# Single replacements in a minibinder against an Actinomycetes nitroreductase

The target is a nitroreductase from Actinomycetes.

Target sequence: MTSRAERRYRVVTAFQRRVGNPLLRRMPFQTLLETTGRVSGLPRTTPVGGRRVGDTFWLVSEFGGRSQYVRNIAADPRVRVRIRGRWHTGTARPLPGDDPVARLRTLPRFNSAAVRALGAELLTVRVDLDG

Starting binder sequence: SSEILAIMATAHLIAVAIDLILEKRVMKRREENGDDNEEKDEDDPDLPLLDELFGFIRDTYIAMALYIEENQ

The two are predicted to dock like this:
């Protein structure tokens, strides 16, 4: 159980890092989250799924607190999000009190299905976009 | 089976092709309308499709990776 979950995490993150993320970063309408690397201080971009509702962008991290961008947000909550090819600055907030399964139902269906399949450590992240 | 992986790969490639077509359509509309088009994004029928297609492309990458891991 823990061993299988650890293998799935390792396989998925390695695949995303080596193949998925480089491809998705090149697609101009890919949603990107830019955080400040907590060790390097340098910008780090991660393709994310999610939905903008008004001035708030919602996403669910498939690896919760293990996710590098969630750890970066904990150190510096100022972020940028590229939504539909346009960059927006904002402040990101993990919401451990939010129900991440219920939140996933409000997001694009295909992305929601993959996130549910991968992680027992789901974590809602809210980004309040600068108006 | 290799047939399942081939189906996933084919669906993935089709989704990427559709994504590129829709992106070109959105970019063309933005160029034709100039840069005053932010309210026009609300009416662009391809942008919601790109949002969903984006998720599908990520899901198929993850599904293929997990399928390979479980069947190797």
């Amino acid at each position: 159980m823990t061993s299988r979950a650890e293998r799935r995490y390792r396989v998925v993150t390695a695949f995303q890092r080596r193949v998925g993320n480089p491809l998705l970063r090149r697609m101009p309408f890919q949603t990107l989250l830019e955080t400040t690397g907590r060790v390097s201080g340098l910008p780090r971009t991660t393709p994310v799924g999610g939905r903008r509702v008004g001035d708030t962008f919602w996403l669910v991290s498939e690896f919760g607190g293990r996710s590098q961008y969630v750890r970066n947000i904990a150190a510096d909550p100022r972020v940028r999000v590229r939504i539909r090819g346009r960059w927006h600055t904002g402040t990101a907030r993990p919401l451990p009190g939010d129900d991440p399964v219920a939140r996933l139902r409000t997001l694009p269906r295909f992305n929601s299905a993959a996130v549910r399949a991968l992680g027992a450590e789901l974590l809602t992240v809210r980004v309040d976009l600068d108006g | 089976s290799s047939e399942i992986l081939a189906i996933m790969a084919t669906a993935h490639l089709i989704a990427v092709a559709i994504d590129l077509i829709l992106e070109k359509r959105v970019m063309k509309r933005r160029e034709e309308n100039g840069d005053d088009n932010e309210e026009k994004d609300e009416d662009d029928p391809d942008l919601p499709l790109l949002d969903e297609l984006f998720g599908f492309i990520r899901d198929t990458y993850i599904a293929m990776a997990l399928y390979i891991e479980e069947n190797q």

All structures and effects on binding described here are computed, not measured.

## 1. P48E

The starting design is the first incumbent. Its Pro48, in helix 3, only grazes target Arg84 and is replaced by glutamate. Affinity is expected to stay about the same, so the incumbent is retained. Glu48 forms a salt bridge with Arg84, binder Asp41 gains a backbone hydrogen bond to that arginine, and binder Phe54 reaches target Leu24 and Val48. The contacts do not explain why these additions bring no net benefit.

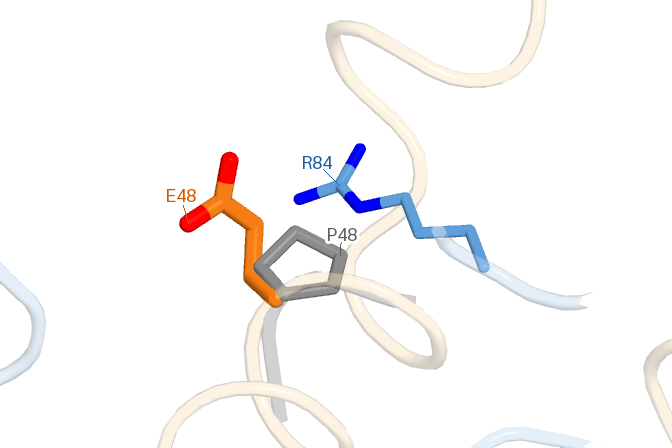
P48E beside target Arg84, with the old side chain in gray, the new one in orange and the target's residues in blue. In every panel, a dashed line is a polar contact in that particular model; only those that persist from model to model count as bonds in the text.

## 2. D19Y

Binder Asp19, in helix 1, rests against target Met27 and is changed to tyrosine. The replacement is expected to reduce affinity greatly. The mutant cannot be placed reliably on the target, so its contacts are unknown. A large, rigid ring may be hard to accommodate beside the methionine.

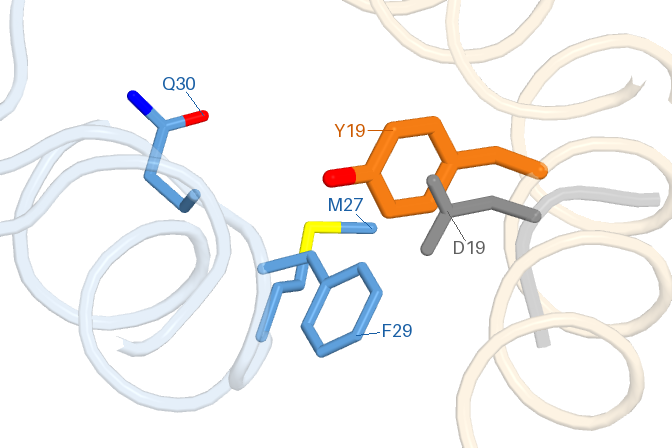
D19Y with target Met27, Phe29 and Gln30.

## 3. E52A

Alanine replaces binder Glu52, a helix 3 residue that touches target Pro108 and hydrogen-bonds to the backbone of target Arg109. A large reduction in affinity is expected, and no dependable binding mode emerges. Alanine's methyl group cannot accept a hydrogen bond, which probably costs the helix an anchor on this target loop.

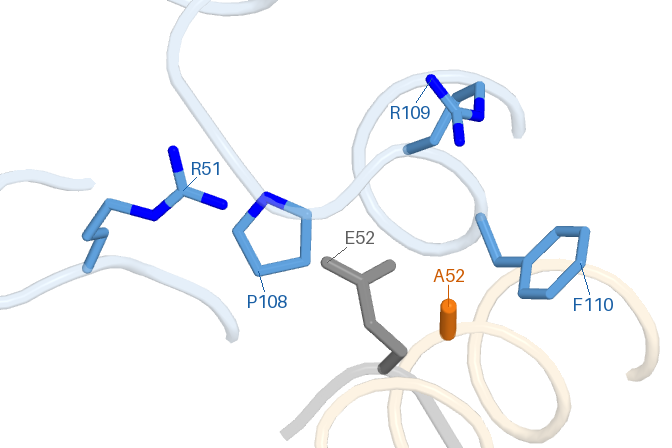
E52A laid onto the incumbent's pose, with target Arg51, Pro108, Arg109 and Phe110.

## 4. L47W

Binder Leu47, in helix 3, lies against target Phe29 and Arg84. Exchanging it for tryptophan is expected to reduce affinity sharply. The arrangement of the complex becomes uncertain. The indole ring is largely hydrophobic, but it may need more room than the leucine site provides.

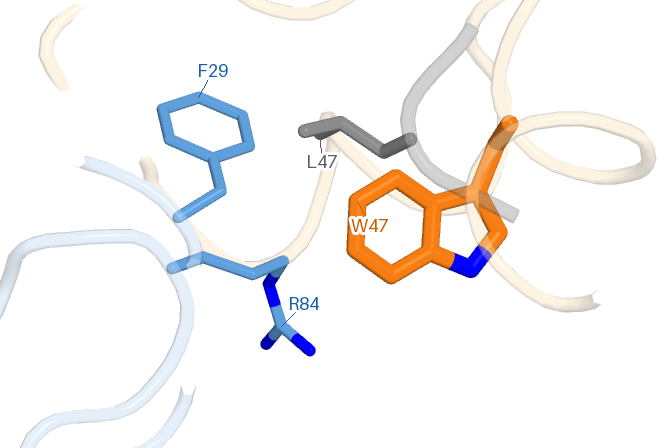
L47W with target Phe29 and Arg84.

## 5. D19M

This mutant puts methionine in place of binder Asp19, the helix 1 neighbor of target Met27. It is expected to enhance affinity greatly and becomes the incumbent. Met19 keeps that contact, while binder Phe54 gains contact with target Leu24 and Met27, and binder Met64 with target Phe15. A flexible, nonpolar chain probably suits the target methionine better than a carboxylate, which is costly to shield from water, and fits more easily than tyrosine.

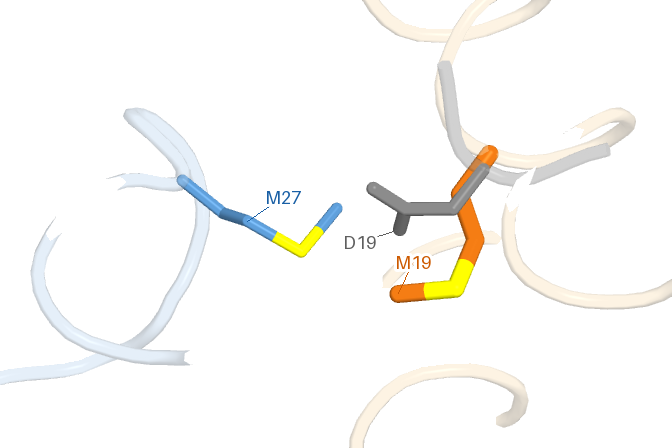
D19M beside target Met27.

## 6. D59L

In the incumbent, Asp59 of helix 3 lightly brushes target Arg109, Phe110, Ser112, Ala114 and Val115. Leucine at this position is expected to reduce affinity and is not kept. Leu59 meets target Ala113 and Ala114, and new hydrogen bonds form elsewhere, but binder Asp51, Met64 and Ala65 lose contact with target Pro108, Phe15 and Val12, respectively. The local gain may come at the expense of how the whole helix sits.

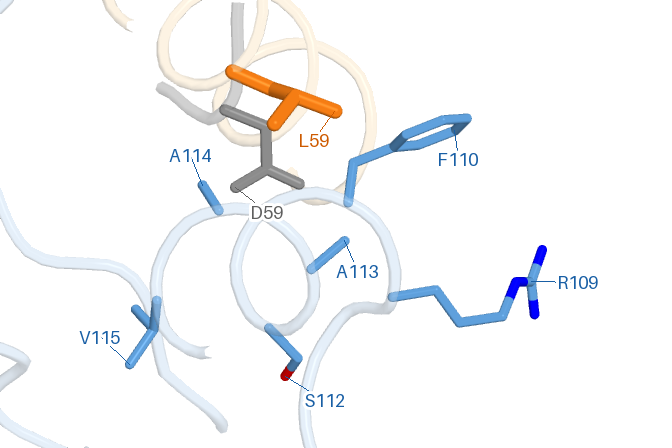
D59L with target Arg109, Phe110 and Ser112 through Val115.

## 7. R58K

Binder Arg58, in the middle of helix 3, leans on target Leu24 and Val48 and is exchanged for lysine. The expected result is a steep reduction in affinity, with no trustworthy model of the complex. Because lysine keeps the positive charge, the site seems to depend on arginine's longer reach or on its flat, hydrogen-bonding guanidinium group.

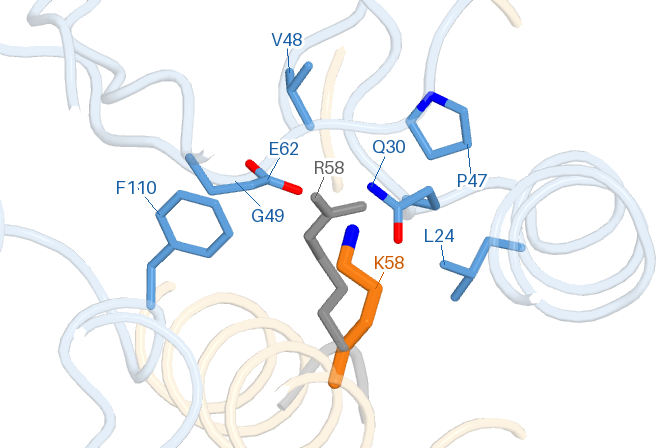
R58K laid onto the incumbent's pose, among target residues including Leu24, Gln30, Val48 and Glu62.

## 8. E52L

The incumbent's Glu52, in helix 3, forms a salt bridge with target Arg51, touches target Pro108 and Arg109, and hydrogen-bonds to the Arg109 backbone. Replacing it with leucine is expected to reduce affinity greatly. As with alanine, the binder's placement is unresolved. Neither a small nor a larger nonpolar side chain substitutes, which points to the carboxylate as the important feature.

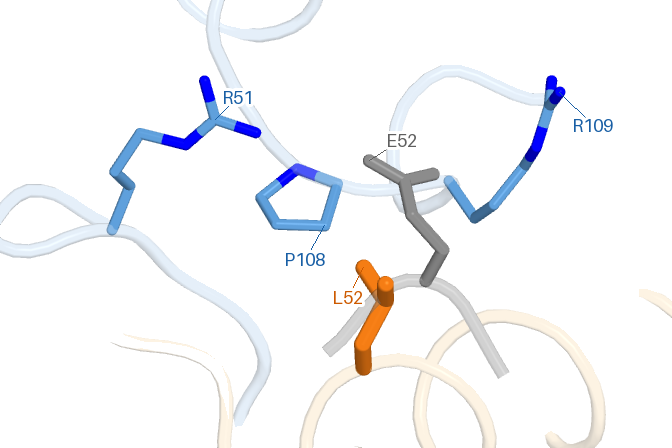
E52L laid onto the incumbent's pose, with target Arg51, Pro108 and Arg109.

## 9. E23V

Valine takes the place of binder Glu23, which extends from helix 1 along target Met27, Pro28 and Phe29. Affinity is expected to be much reduced. Val23 still touches Pro28 and Phe29 but no longer reaches the methionine. Binder Phe54, Arg58 and Met64 also part from target Leu24, Val48 and Phe15, respectively. The shorter, branched side chain probably covers the loop less well, with effects that spread to helix 3.

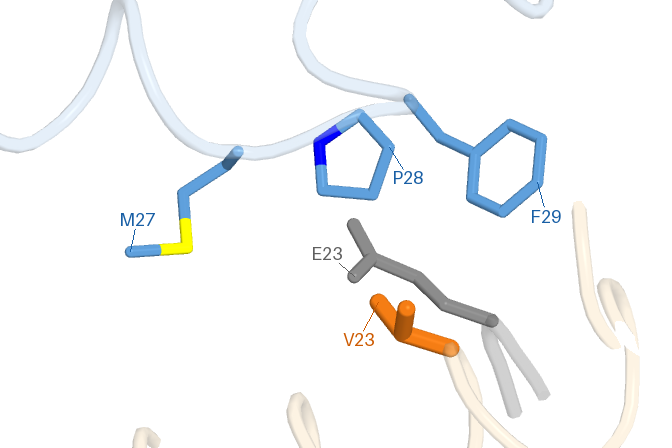
E23V with target Met27, Pro28 and Phe29.

## 10. D51S

Binder Asp51, in helix 3, makes a salt bridge with target Arg84 and contacts target Pro108. A serine here is expected to reduce affinity substantially. The prediction settles on no credible complex. Serine is short and neutral, so loss of the charge pair with Arg84 is a plausible cause.

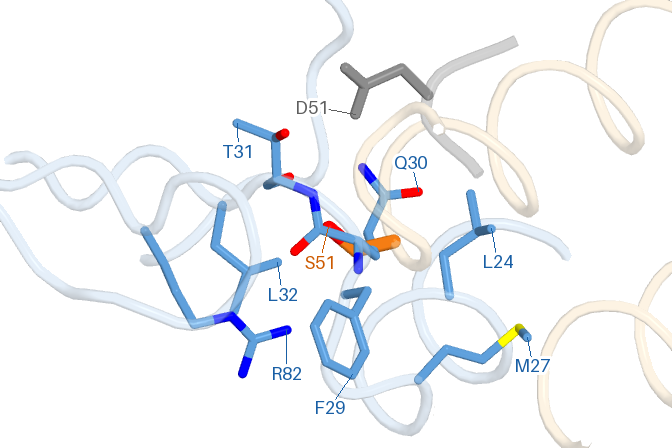
D51S laid onto the incumbent's pose, with target residues including Phe29, Gln30, Thr31 and Arg82.

## 11. M19V

The incumbent's Met19, in helix 1, sits against target Met27 and is shortened to valine. This replacement is expected to enhance affinity, and the mutant is carried forward as the incumbent. Val19 touches the same target residue, so the contacts alone do not explain the gain. One possibility is that a compact nonpolar group fills the space while giving up less freedom of movement than methionine.

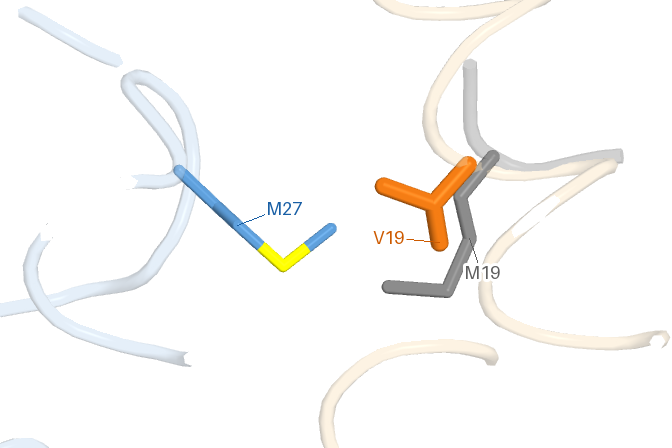
M19V beside target Met27.

## 12. D41S

Binder Asp41, in helix 2, pairs with target Arg86 through a salt bridge and is changed to serine. The mutant is expected to have reduced affinity, and the incumbent stands. Ser41 scarcely reaches Arg86, and binder Glu38 loses its salt bridge with target Arg52. Binder Val16 also takes over from Val19 against target Met27. Poorer charge pairing between helix 2 and the target's arginines is the likely cost.

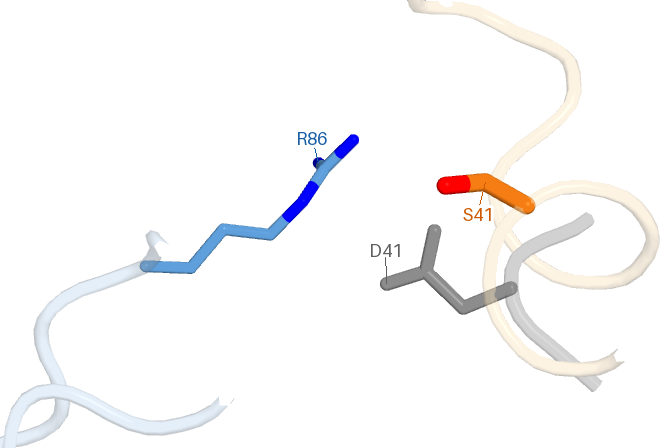
D41S beside target Arg86.

## 13. F54S

The ring of binder Phe54, in helix 3, nestles among target Leu24, Met27, Phe29 and Gln30. Trimming it to serine is expected to reduce affinity. Ser54 retains only glancing contact with Phe29 and Gln30. Binder Arg58 rearranges, trading its hydrogen bonds to target Gln30 and the Val48 backbone for interactions with target Glu62 and the Pro47 backbone. These apparently do not make up for the missing hydrophobic packing.

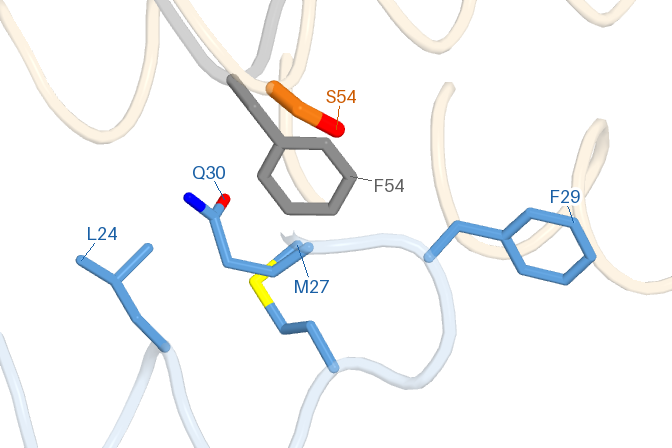
F54S with target Leu24, Met27, Phe29 and Gln30.

## 14. A65W

Tryptophan replaces binder Ala65, late in helix 3, where it faces Val11, Val12 and Phe15 on a target helix. A large reduction in affinity is expected. The mutant has no well-defined position on the target. Alanine probably lets the two helices approach closely, leaving too little space for an indole ring.

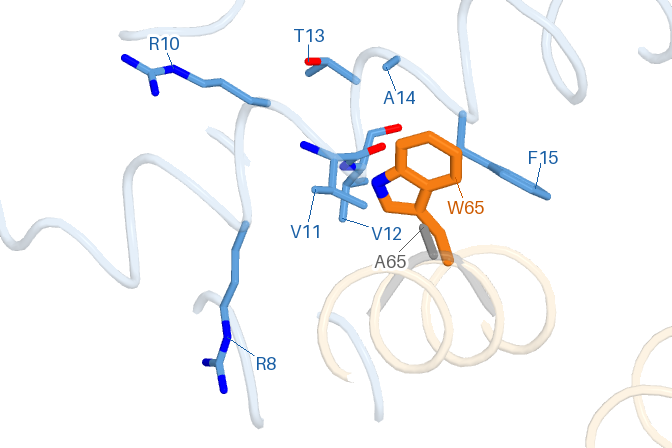
A65W laid onto the incumbent's pose, with target residues including Arg8, Val11, Val12 and Phe15.

## 15. R58P

In the incumbent, Arg58 of helix 3 contacts target Leu24 and Val48 and hydrogen-bonds to target Gln30 and the Val48 backbone. Proline in its place is expected to reduce affinity sharply. Pro58 only skims Leu24. Binder Glu52 and Phe56 gain contact with target Phe110, but binder Asp59 leaves target Asn111 and binder Tyr61 leaves Leu24. Proline likely does harm both by removing arginine's reach and hydrogen bonds and by straining the helix.

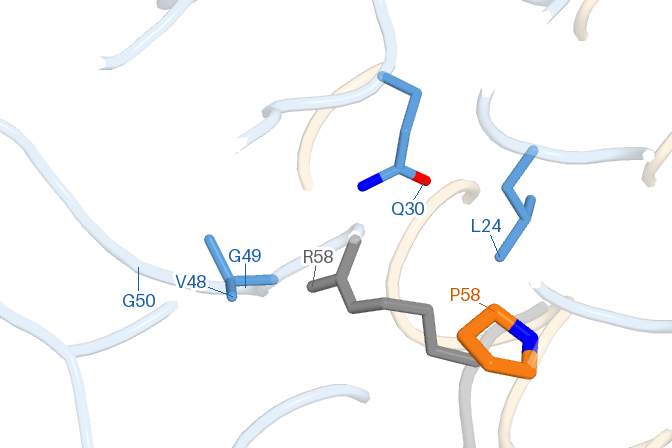
R58P with target Leu24, Gln30, Val48, Gly49 and Gly50.

## 16. D51Q

Glutamine replaces binder Asp51, the helix 3 residue that bridges to target Arg84 and touches target Pro108. The mutant's affinity is expected to be greatly reduced. Gln51 keeps the Pro108 contact but has no salt bridge, and neighboring binder Glu52 loses its hold on Pro108 and the backbone of target Arg109. Binder Glu42 pairs with Arg84 instead, without rescuing the mutant. Together with the serine result, this suggests that the negative charge is needed at position 51 itself.

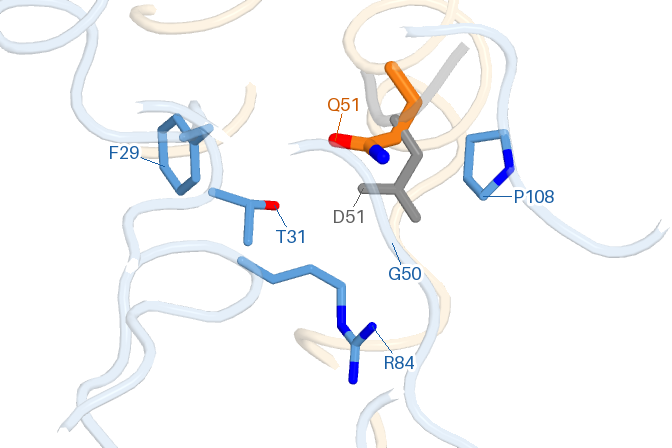
D51Q with target Phe29, Thr31, Gly50, Arg84 and Pro108.

## 17. F54D

Binder Phe54, the helix 3 ring in contact with target Leu24, Met27, Phe29 and Gln30, becomes aspartate. This is expected to reduce affinity by a wide margin. Asp54 stays against Gln30 and hydrogen-bonds to the side chain and backbone of target Thr31, but the hydrophobic contacts disappear. Binder Arg58 also loses its contact with Leu24 and its hydrogen bond to Gln30. Placing a charge in a mostly nonpolar site may explain why aspartate fares worse than serine.

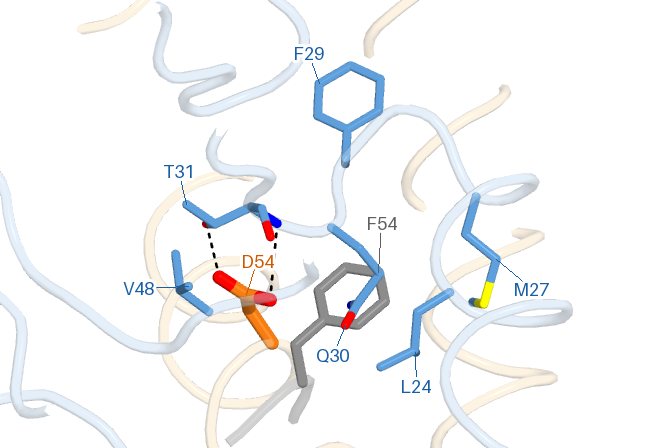
F54D with target Leu24, Met27, Phe29, Gln30, Thr31 and Val48.

## 18. D59P

The incumbent's Asp59, in helix 3, adjoins target Asn111 and is replaced by proline. A severe reduction in affinity is expected. Pro59 touches target Ala114, and binder Gly55 gains a backbone hydrogen bond with Asn111. However, the hydrogen bonds from binder Glu52 to the target Arg109 backbone and from binder Arg58 to target Gln30 are lost. Proline lacks the amide hydrogen that supports a helix, so it may disturb these neighbors more than leucine does.

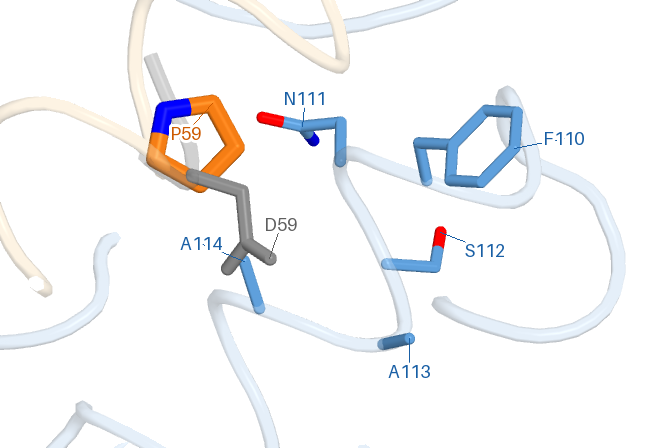
D59P with target Phe110 through Ala114.

## 19. L47E

Binder Leu47, which meets target Phe29 and Arg84 from helix 3, is changed to glutamate. The replacement is expected to reduce affinity greatly. Glu47 keeps contact with Arg84 and forms a salt bridge with it, but leaves Phe29, and the binder shifts on the target. Binder Arg58 loses target Leu24 and its hydrogen bond to the target Val48 backbone. Taken with the tryptophan result, this suggests that a medium-sized nonpolar side chain is worth more here than an added charge pair.

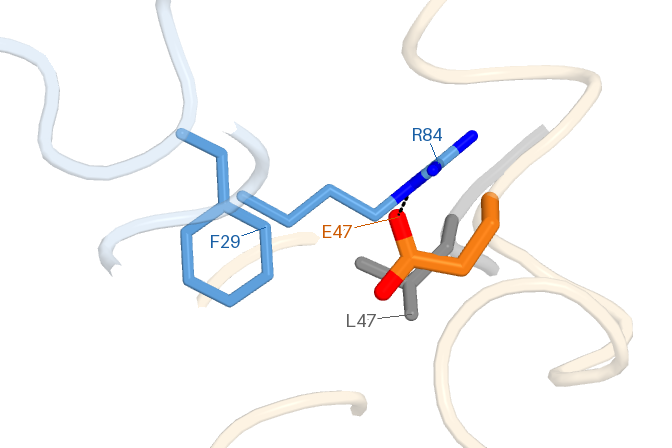
L47E with target Phe29 and Arg84.

## What the predictions favor at this target

The best design in the series is mutant 11, which differs from the start only by D19V. It is expected to have much higher affinity than the starting design, and its interface is predicted with confidence.

Final binder sequence: SSEILAIMATAHLIAVAIVLILEKRVMKRREENGDDNEEKDEDDPDLPLLDELFGFIRDTYIAMALYIEENQ

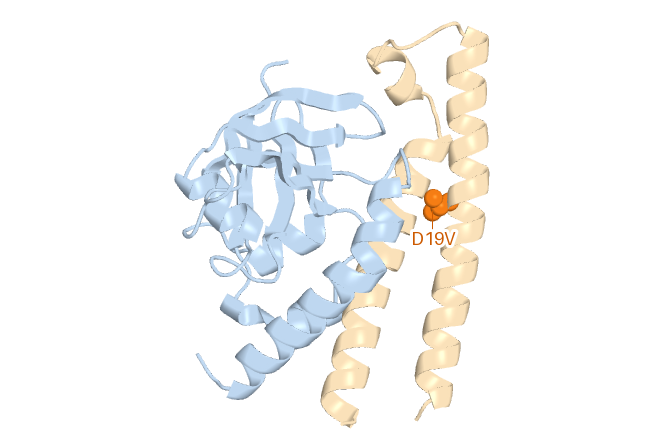
The whole final complex, with the target in pale blue, the binder in pale orange and the side chain of binder Val19 as orange spheres.

The predictions favor well-fitted nonpolar side chains over target Leu24, Met27 and Phe29. Binder Phe54 spans this patch, and binder Val26, Met27, Leu47 and Leu50 gather around target Phe29. At binder position 19, a compact hydrophobic residue does best: valine ranks above methionine, followed by aspartate and then tyrosine. At binder position 23, the longer glutamate is preferred to valine. Farther along the interface, binder Tyr61, Met64, Ala65 and Leu66 meet the helical target surface around Val11, Val12 and Phe15, where position 65 appears to need a small side chain.

Around this packing, the predictions favor acidic residues facing the target's arginines. Binder Asp51 pairs with target Arg84 and binder Asp41 with target Arg86, while binder Glu52 holds the backbone of target Arg109. Every neutral replacement tried at these positions is expected to reduce affinity. Binder Glu69 and Glu70 form further salt bridges near the target's N terminus, although no mutant tests them. Binder position 58 favors arginine, which combines packing with hydrogen bonds to target Gln30 and Val48, even over lysine. Binder position 59 favors aspartate over leucine or proline.

The changes that the predictions disfavor in the binder include large rings at positions 19, 47 and 65, proline in the middle of helix 3, and polar or charged groups in place of Leu47 or Phe54. A new salt bridge or hydrogen bond is not enough by itself: P48E adds such interactions with no expected benefit, and L47E and F54D add them while giving up hydrophobic packing, at a large predicted cost.